# Fitting a helical minibinder to a DUF2262 protein

How can a small helical protein cover a surface where greasy side chains lie among acids and bases? It must shield nonpolar groups from water while leaving charged groups either solvated or suitably paired. That is the problem posed by the strands and loops of this site on a DUF2262 domain-containing protein from Bacteroidota.

Target sequence: MDLFDSEKKERTILDLFTYDLTTFFYGDYEEVDSKETEETFMIVYEKNLPWTELNSFDTVQFRVFFDKHNITGSNPINVKLLSKETIVDIDNVKSVIEQVYELYGKDDEEKAEWSNQDKIDFLRKDLKRIWTIEKGESFVTLYYNDDENFVLNILFLNNLIKHTGKYLDIK

Starting binder, 77 residues: GIYPRMVENTLKQELAKVQKAKAEANGSPESKKAVFYATSRFYLIVGVYKFLAEDFPKDKEELDRIFKEEIDKAKAL

Here is the predicted structure of the unmutated complex.
């Protein structure tokens, strides 16, 4: 069962780190993009969320990355939660920061819990918080993207996705 | 910026793994596979951050410099 299945009661930052992310293949995700660089290939899967899911984000993307030369290894995966049509409530942003702090401590700028400066930065659409986790095995970033959508981005550099027929067919 | 610094540190760590694998290589199939894996993973992670750079347009110029520098180092190994 996918982490973002509508039957799930409540979702936390801890759930994103502990849930088997490969279960997204069994969810109602749409492949919305695929791109290449000289080094890698990426497929983007997207699902619209009920308005209230995971602190008011309305969209989840799973971005799966492949080595063009060796697809039998680990695949980095990027989980991106976006607020495309909703306005993320500031109390939800505070909750996200508090949850990440409780799990992993200070961010990369040595900032701790939610502060007045975070509130100011959020209201100015200038908030950015970055955590390097488990010695660089994963990263959490909160930021406004180029479209001014608020984004919760989690990158897993060593999260393993076993190859499926879909990915092997790319070769 | 803090994001480009994070990216740079990650790429340097992965490149160090390539350097280590090459330094330990002894011609065995196992050591050749280790070098191939580490090299392939370095370029995979470069590609990951090239895609993610689209989300950090204010950092694009600094990120492109970092990518070029670390790729050039990798080619020189």

All structures and binding outcomes here are computed predictions, not measurements. Each mutant is built from and compared with the baseline, the best design so far.

## K to E at position 58

Is the mutant with K to E at position 58 predicted to bind better than the baseline, worse, or the same? About the same, so the starting design stays.

In binder helix 3, K58 has no lasting target contact, whereas E58 forms a salt bridge with target K128. Meanwhile, binder D55 loses its bridge to target R63, which may offset the gain.

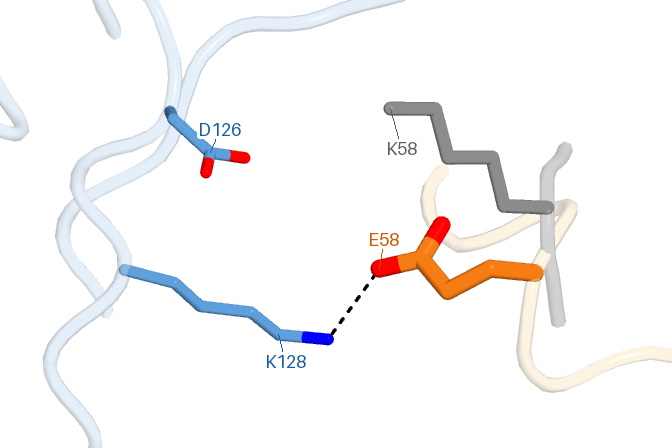
K to E at position 58 near target D126 and K128, with the old side chain gray, the new one orange and target residues blue. Each close-up shows one of several predicted models, with close polar atoms joined by dashes; a bond that most other predictions lack is treated as absent in the text.

## F to E at position 36

With F to E at position 36, is the binder expected to bind less or more avidly? More avidly, and this mutant becomes the baseline.

In binder helix 2, F36 rests against target H69. E36 lies against I71 in the same target loop, and binder Y37 gains contact with target T72. No salt bridge appears, so a flexible, polar chain may simply suit this loop better than a ring does.

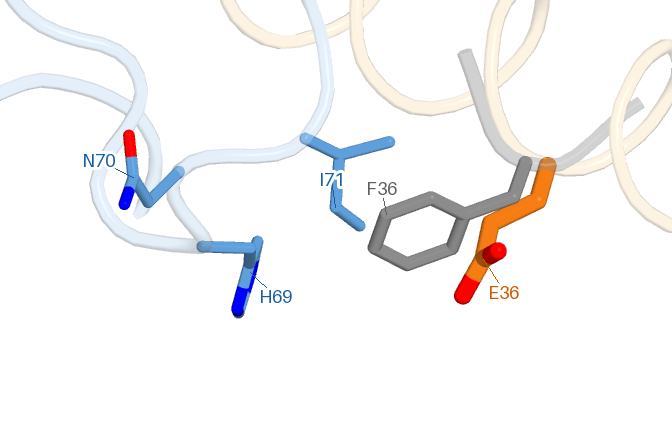
F to E at position 36 beside target H69, N70 and I71.

## Y to F at position 37

After Y to F at position 37, how well is the binder predicted to bind? Probably about as well as before, so the mutation is not kept.

Either ring on binder helix 2 leans on target T72. The tyrosine hydroxyl apparently adds little.

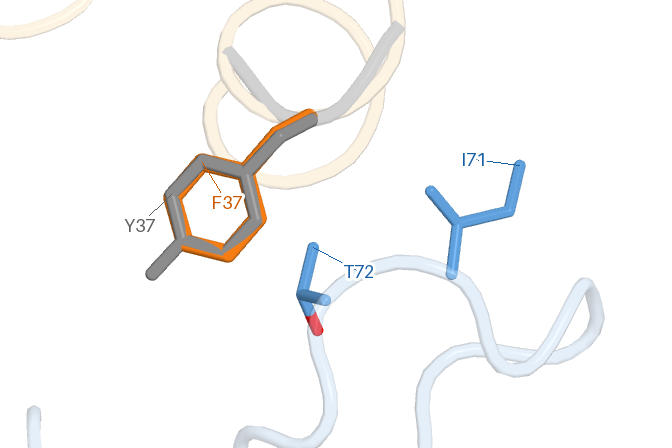
Y to F at position 37 beside target I71 and T72.

## Y to F at position 49

Does Y to F at position 49 enhance predicted affinity, reduce it, or leave it unchanged? It enhances it, and the mutation joins E36 in the baseline.

Y49, in binder helix 2, touches target L155. F49 keeps that contact and also reaches target F139, while binder D55 gains a hydrogen bond to target Y143. Burying an unpaired hydroxyl is costly, which could explain why a plain ring suits this nonpolar patch.

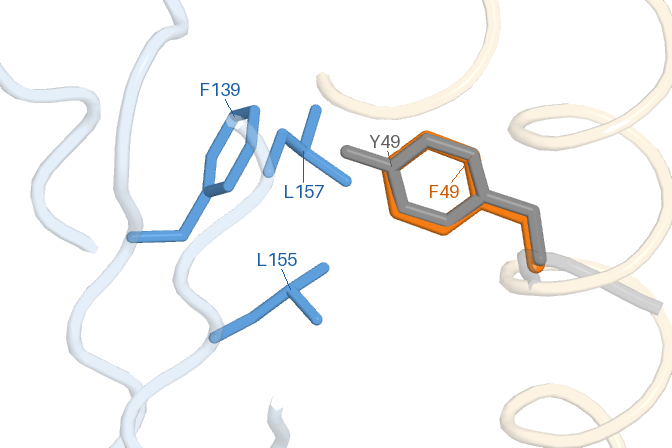
Y to F at position 49 among target F139, L155 and L157.

## Y to F at position 37, with F49 present

On this baseline, is Y to F at position 37 better, worse, or the same for predicted binding? Essentially the same, and Y37 stays.

The ring still meets target T72. Binder D55 loses its hydrogen bond to target Y143, at no evident cost.

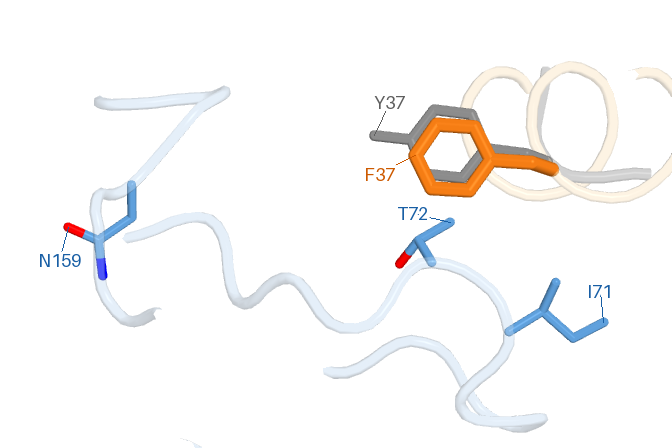
Y to F at position 37 near target I71, T72 and N159.

## M to Y at position 6, T to Y at position 10, E to Y at position 36

Do M to Y at position 6, T to Y at position 10 and E to Y at position 36 make modelled binding less or more avid? Far less avid, and the mutant is discarded.

In binder helix 1, M6 and T10 both touch target F139. Both tyrosines lose it: Y6 meets target D108, and Y10 meets target G136 and L157. Binder Y36 remains on target I71. Abandoning F139 is a plausible cause, but no single mutation can be blamed.

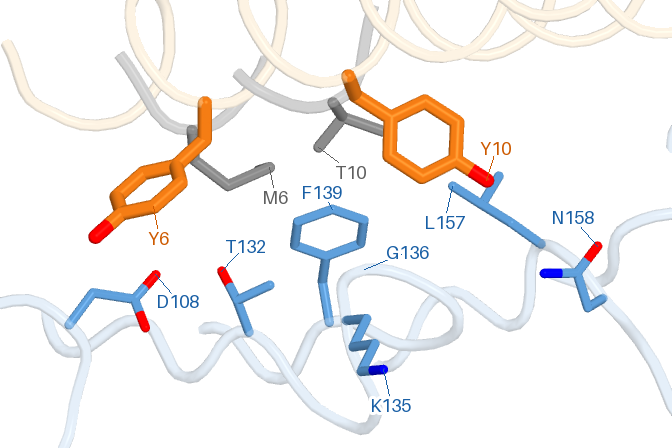
M to Y at position 6 and T to Y at position 10 near target D108, G136, F139 and L157.

## D to K at position 55

How well is the binder expected to bind after D to K at position 55? Probably far less well, so D55 stays.

Near the end of binder helix 2, D55 forms a salt bridge with target K80 and a hydrogen bond with target Y143. K55 still touches Y143 but loses both bonds and brings a positive charge close to target R63. Repulsion replacing attraction likely explains the drop.

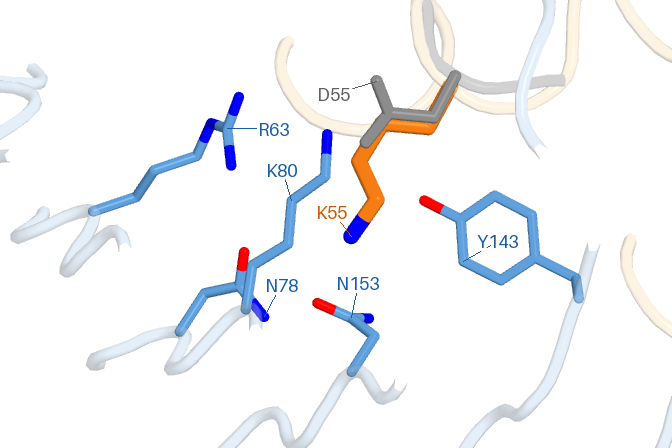
D to K at position 55 facing target R63, K80 and Y143.

## R to N at position 41

Would R to N at position 41 be classed as enhancing, reducing, or neutral for predicted affinity? Neutral, and the baseline stands.

R41, in binder helix 2, hydrogen-bonds to target N158. The shorter N41 only grazes target T72 and S74. The lost bond seems dispensable, perhaps because water can replace it.

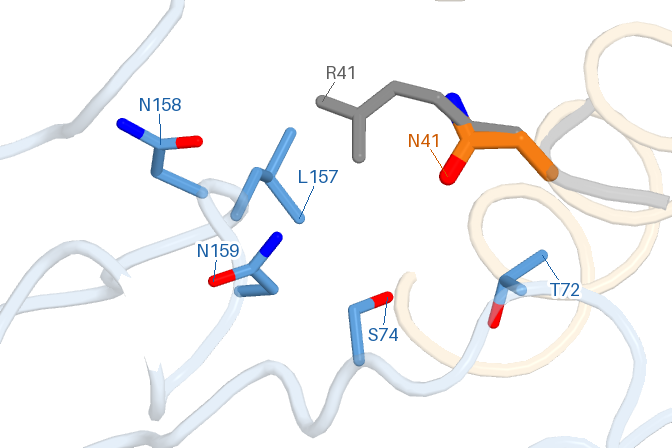
R to N at position 41 near target T72, S74 and N158.

## I to V at position 2, Y to F at position 37, E to Q at position 70

Is predicted binding better, worse, or the same with I to V at position 2, Y to F at position 37 and E to Q at position 70? About the same, so none is adopted.

At the start of binder helix 1, I2 touches target D108, E109 and I130, and the smaller V2 gives up only D108. Binder F37 stays on target T72, and position 70 in helix 3 has no persistent contact either way. These conservative changes appear tolerated together.

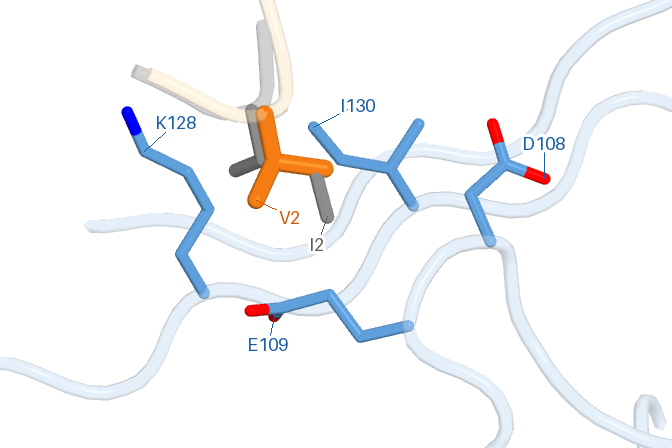
I to V at position 2 beside target D108, E109, K128 and I130.

## Y to R at position 3, T to V at position 10, R to K at position 41

Should we expect less or more avid binding from Y to R at position 3, T to V at position 10 and R to K at position 41? Less avid, and the baseline is unchanged.

Binder R3 keeps the contact of Y3 with target I130 and adds a salt bridge to target E109. Binder V10 retains target F139 and adds G136, while binder K41 still bonds to target N158. However, binder I2 loses target E109 and I130, and binder M6 loses F139. Poorer seating of helix 1 may outweigh the new bridge, though the mutation responsible is unclear.

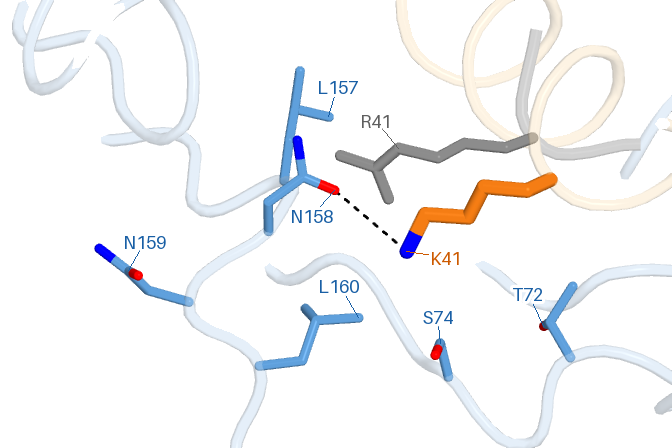
R to K at position 41 near target T72, S74 and N158.

## K to V at position 22

What does the model expect of binding after K to V at position 22? Probably much as before, so K22 remains.

Neither side chain at this helix 1 position makes steady contact with the target, which fits the lack of effect.

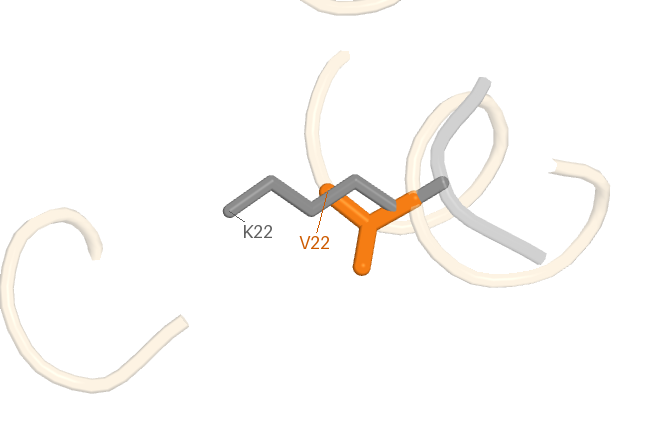
K to V at position 22, with no target residue near enough to draw.

## K to V at position 22, Y to F at position 37, F to L at position 51

Together, are K to V at position 22, Y to F at position 37 and F to L at position 51 predicted to be affinity-enhancing, affinity-reducing, or neutral? Affinity-enhancing, and all three enter the baseline.

Binder V22 stays clear of the target, and binder F37 keeps target T72. In helix 2, L51 touches the same target residues as F51: K35, E36, T37, T40, M42 and F65. Binder I2, L44 and K50 gain contacts with target K128, T40 and T37, respectively, while binder D55 loses target Y143.

The first two mutations are each neutral alone, which hints that the smaller leucine lets the helix settle. It is not tested alone, however, so the gain belongs to the combination.

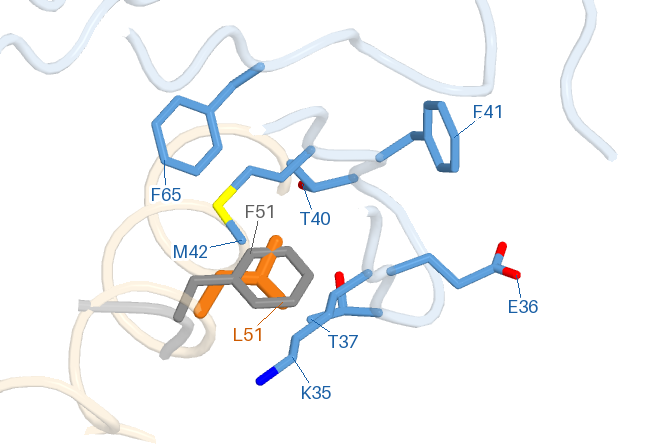
F to L at position 51 against target K35, T37, T40, M42 and F65.

## L to K at position 51

For predicted binding, is L to K at position 51 better, worse, or the same? About the same, and L51 is retained.

Of the leucine's target partners, K51 keeps only M42 and F65, which its hydrocarbon stem can plausibly cover. Binder L44 loses target T40, but binder K50 gains a salt bridge to target E39, possibly compensating.

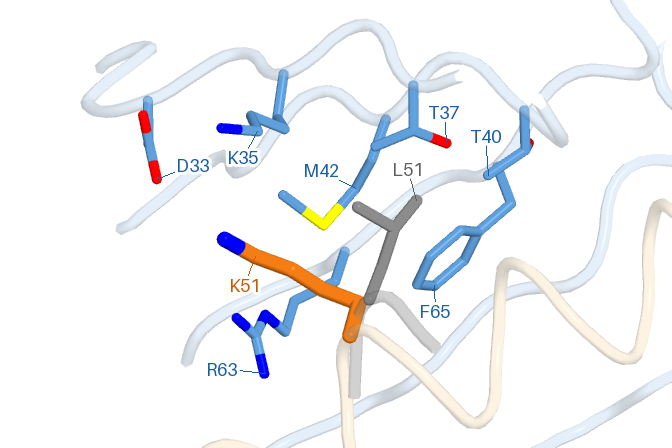
L to K at position 51 near target K35, M42, R63 and F65.

## M to W at position 6, I to K at position 45, K to Y at position 58

Is the mutant with M to W at position 6, I to K at position 45 and K to Y at position 58 predicted to bind less or more avidly? Much less avidly, and it is set aside.

Binder W6 keeps the methionine's contacts with target I130 and F139 and adds a hydrogen bond to target D108. In helix 2, position 45 trades nonpolar contact with target L157 for a hydrogen bond to N158. Position 58 goes from brushing target D146 to no stable contact. Binder T10 and F49 both lose target F139, suggesting a disrupted hydrophobic cluster, though the mutations' effects cannot be separated.

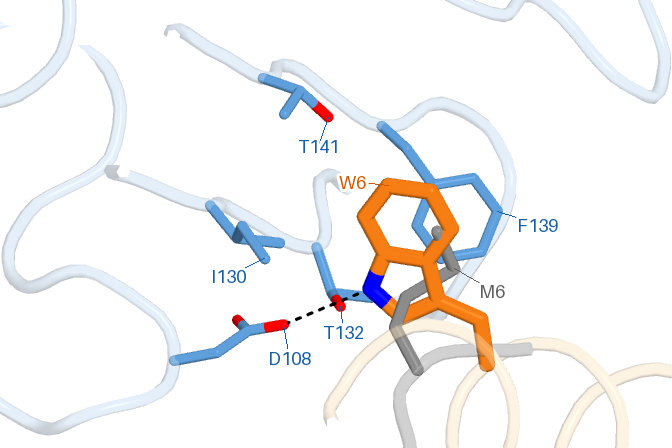
M to W at position 6 beside target D108, I130 and F139.

## T to R at position 10, L to Y at position 44, I to F at position 45

After T to R at position 10, L to Y at position 44 and I to F at position 45, how does predicted binding compare? It is probably weaker, so none is carried forward.

Binder R10 leaves target F139 for L157 and N158, and binder F45 leaves target L157 for P76. In helix 2, Y44 keeps the leucine's contacts with target T40, D67 and P76 and adds hydrogen bonds to target N75 and the F65 backbone. Yet binder Y3 and M6 lose target I130. The new bonds may not repay the nonpolar contacts lost across this combination.

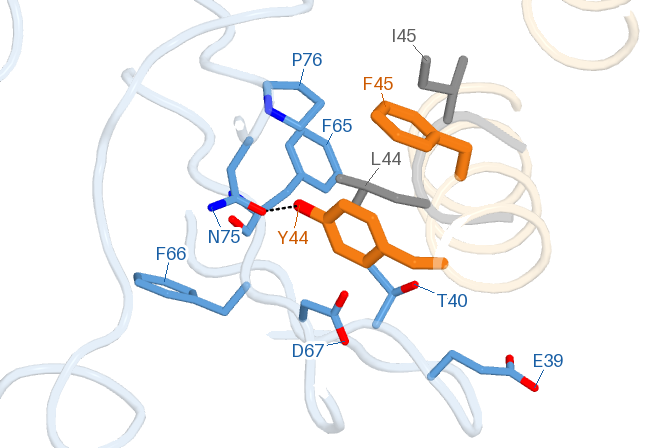
L to Y at position 44 and I to F at position 45 near target T40, F65, D67, N75 and P76.

## E to R at position 36

Is E to R at position 36 enhancing, reducing, or neutral for computed affinity? Neutral, so E36 stays.

Both binder side chains lie against target I71. Tolerance of the reversed charge suggests that glutamate's advantage over phenylalanine does not depend on being negative.

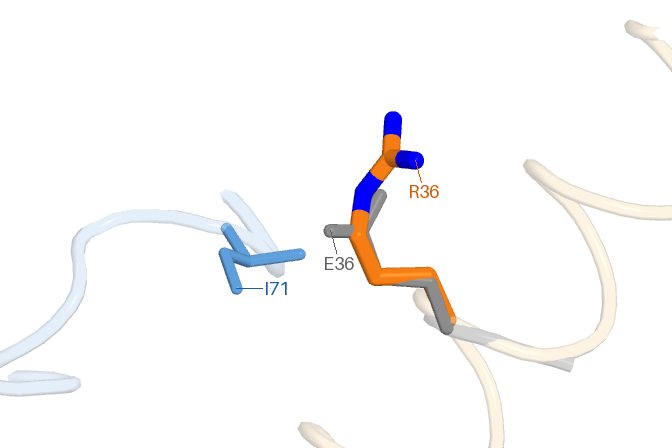
E to R at position 36 beside target I71.

## L to W at position 44

Is L to W at position 44 predicted to make binding better, worse, or the same? Worse, and L44 stays.

W44 preserves the leucine's contacts, including a backbone hydrogen bond to target T40, and also reaches target T72. But binder V48 loses target P76 and L155, and binder E36 loses target I71. The large ring may prop helix 2 away from the surface.

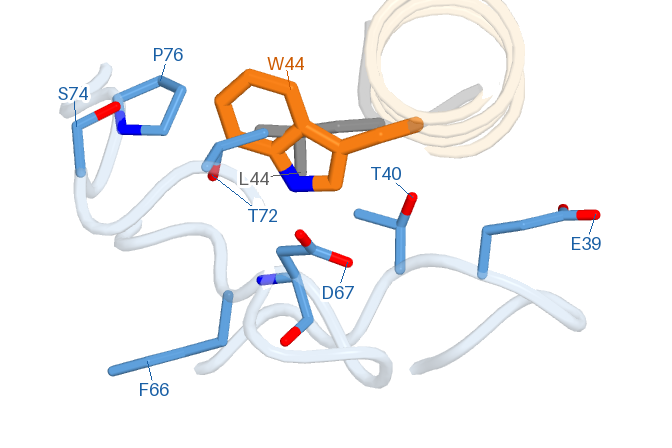
L to W at position 44 among target T40, D67, T72 and P76.

## What this target wants from a binder

The best design carries K to V at position 22, F to E at position 36, Y to F at positions 37 and 49, and F to L at position 51. It is predicted to bind far better than the start, with a confidently modelled interface.

Final sequence: GIYPRMVENTLKQELAKVQKAVAEANGSPESKKAVEFATSRFYLIVGVFKLLAEDFPKDKEELDRIFKEEIDKAKAL

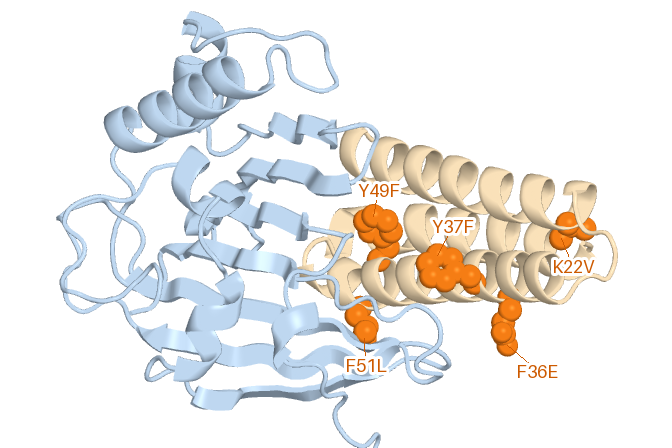
The final complex, with the target pale blue, the binder pale orange and side chains that differ from the start as orange spheres.

The predictions favor a closely fitted, nonpolar face on binder helix 2. Its L44, I45, V48, L51 and L52 cover target T40, M42, F65, P76, L155 and L157, and phenylalanine is preferred to tyrosine at position 49, against target F139 and L155. In helix 1, binder I2, Y3, M6 and T10 cover target I130 and F139, and mutants that loosen this patch tend to fare poorly.

Binder position 55 favors an acid facing target R63 and K80. Binder E54 and D59 also pair with target K35 and K128, though their importance is untested. Position 36 accepts a flexible chain of either charge, and positions 22, 37, 41, 51 and 58 tolerate the single substitutions tried.

The predictions argue against a positive charge at binder position 55 and tryptophan at position 44. Large side chains at positions 6, 10 and 45 are suspect, although they appear only in combinations. Above all, the models discourage gaining a hydrogen bond or salt bridge at the expense of existing nonpolar packing.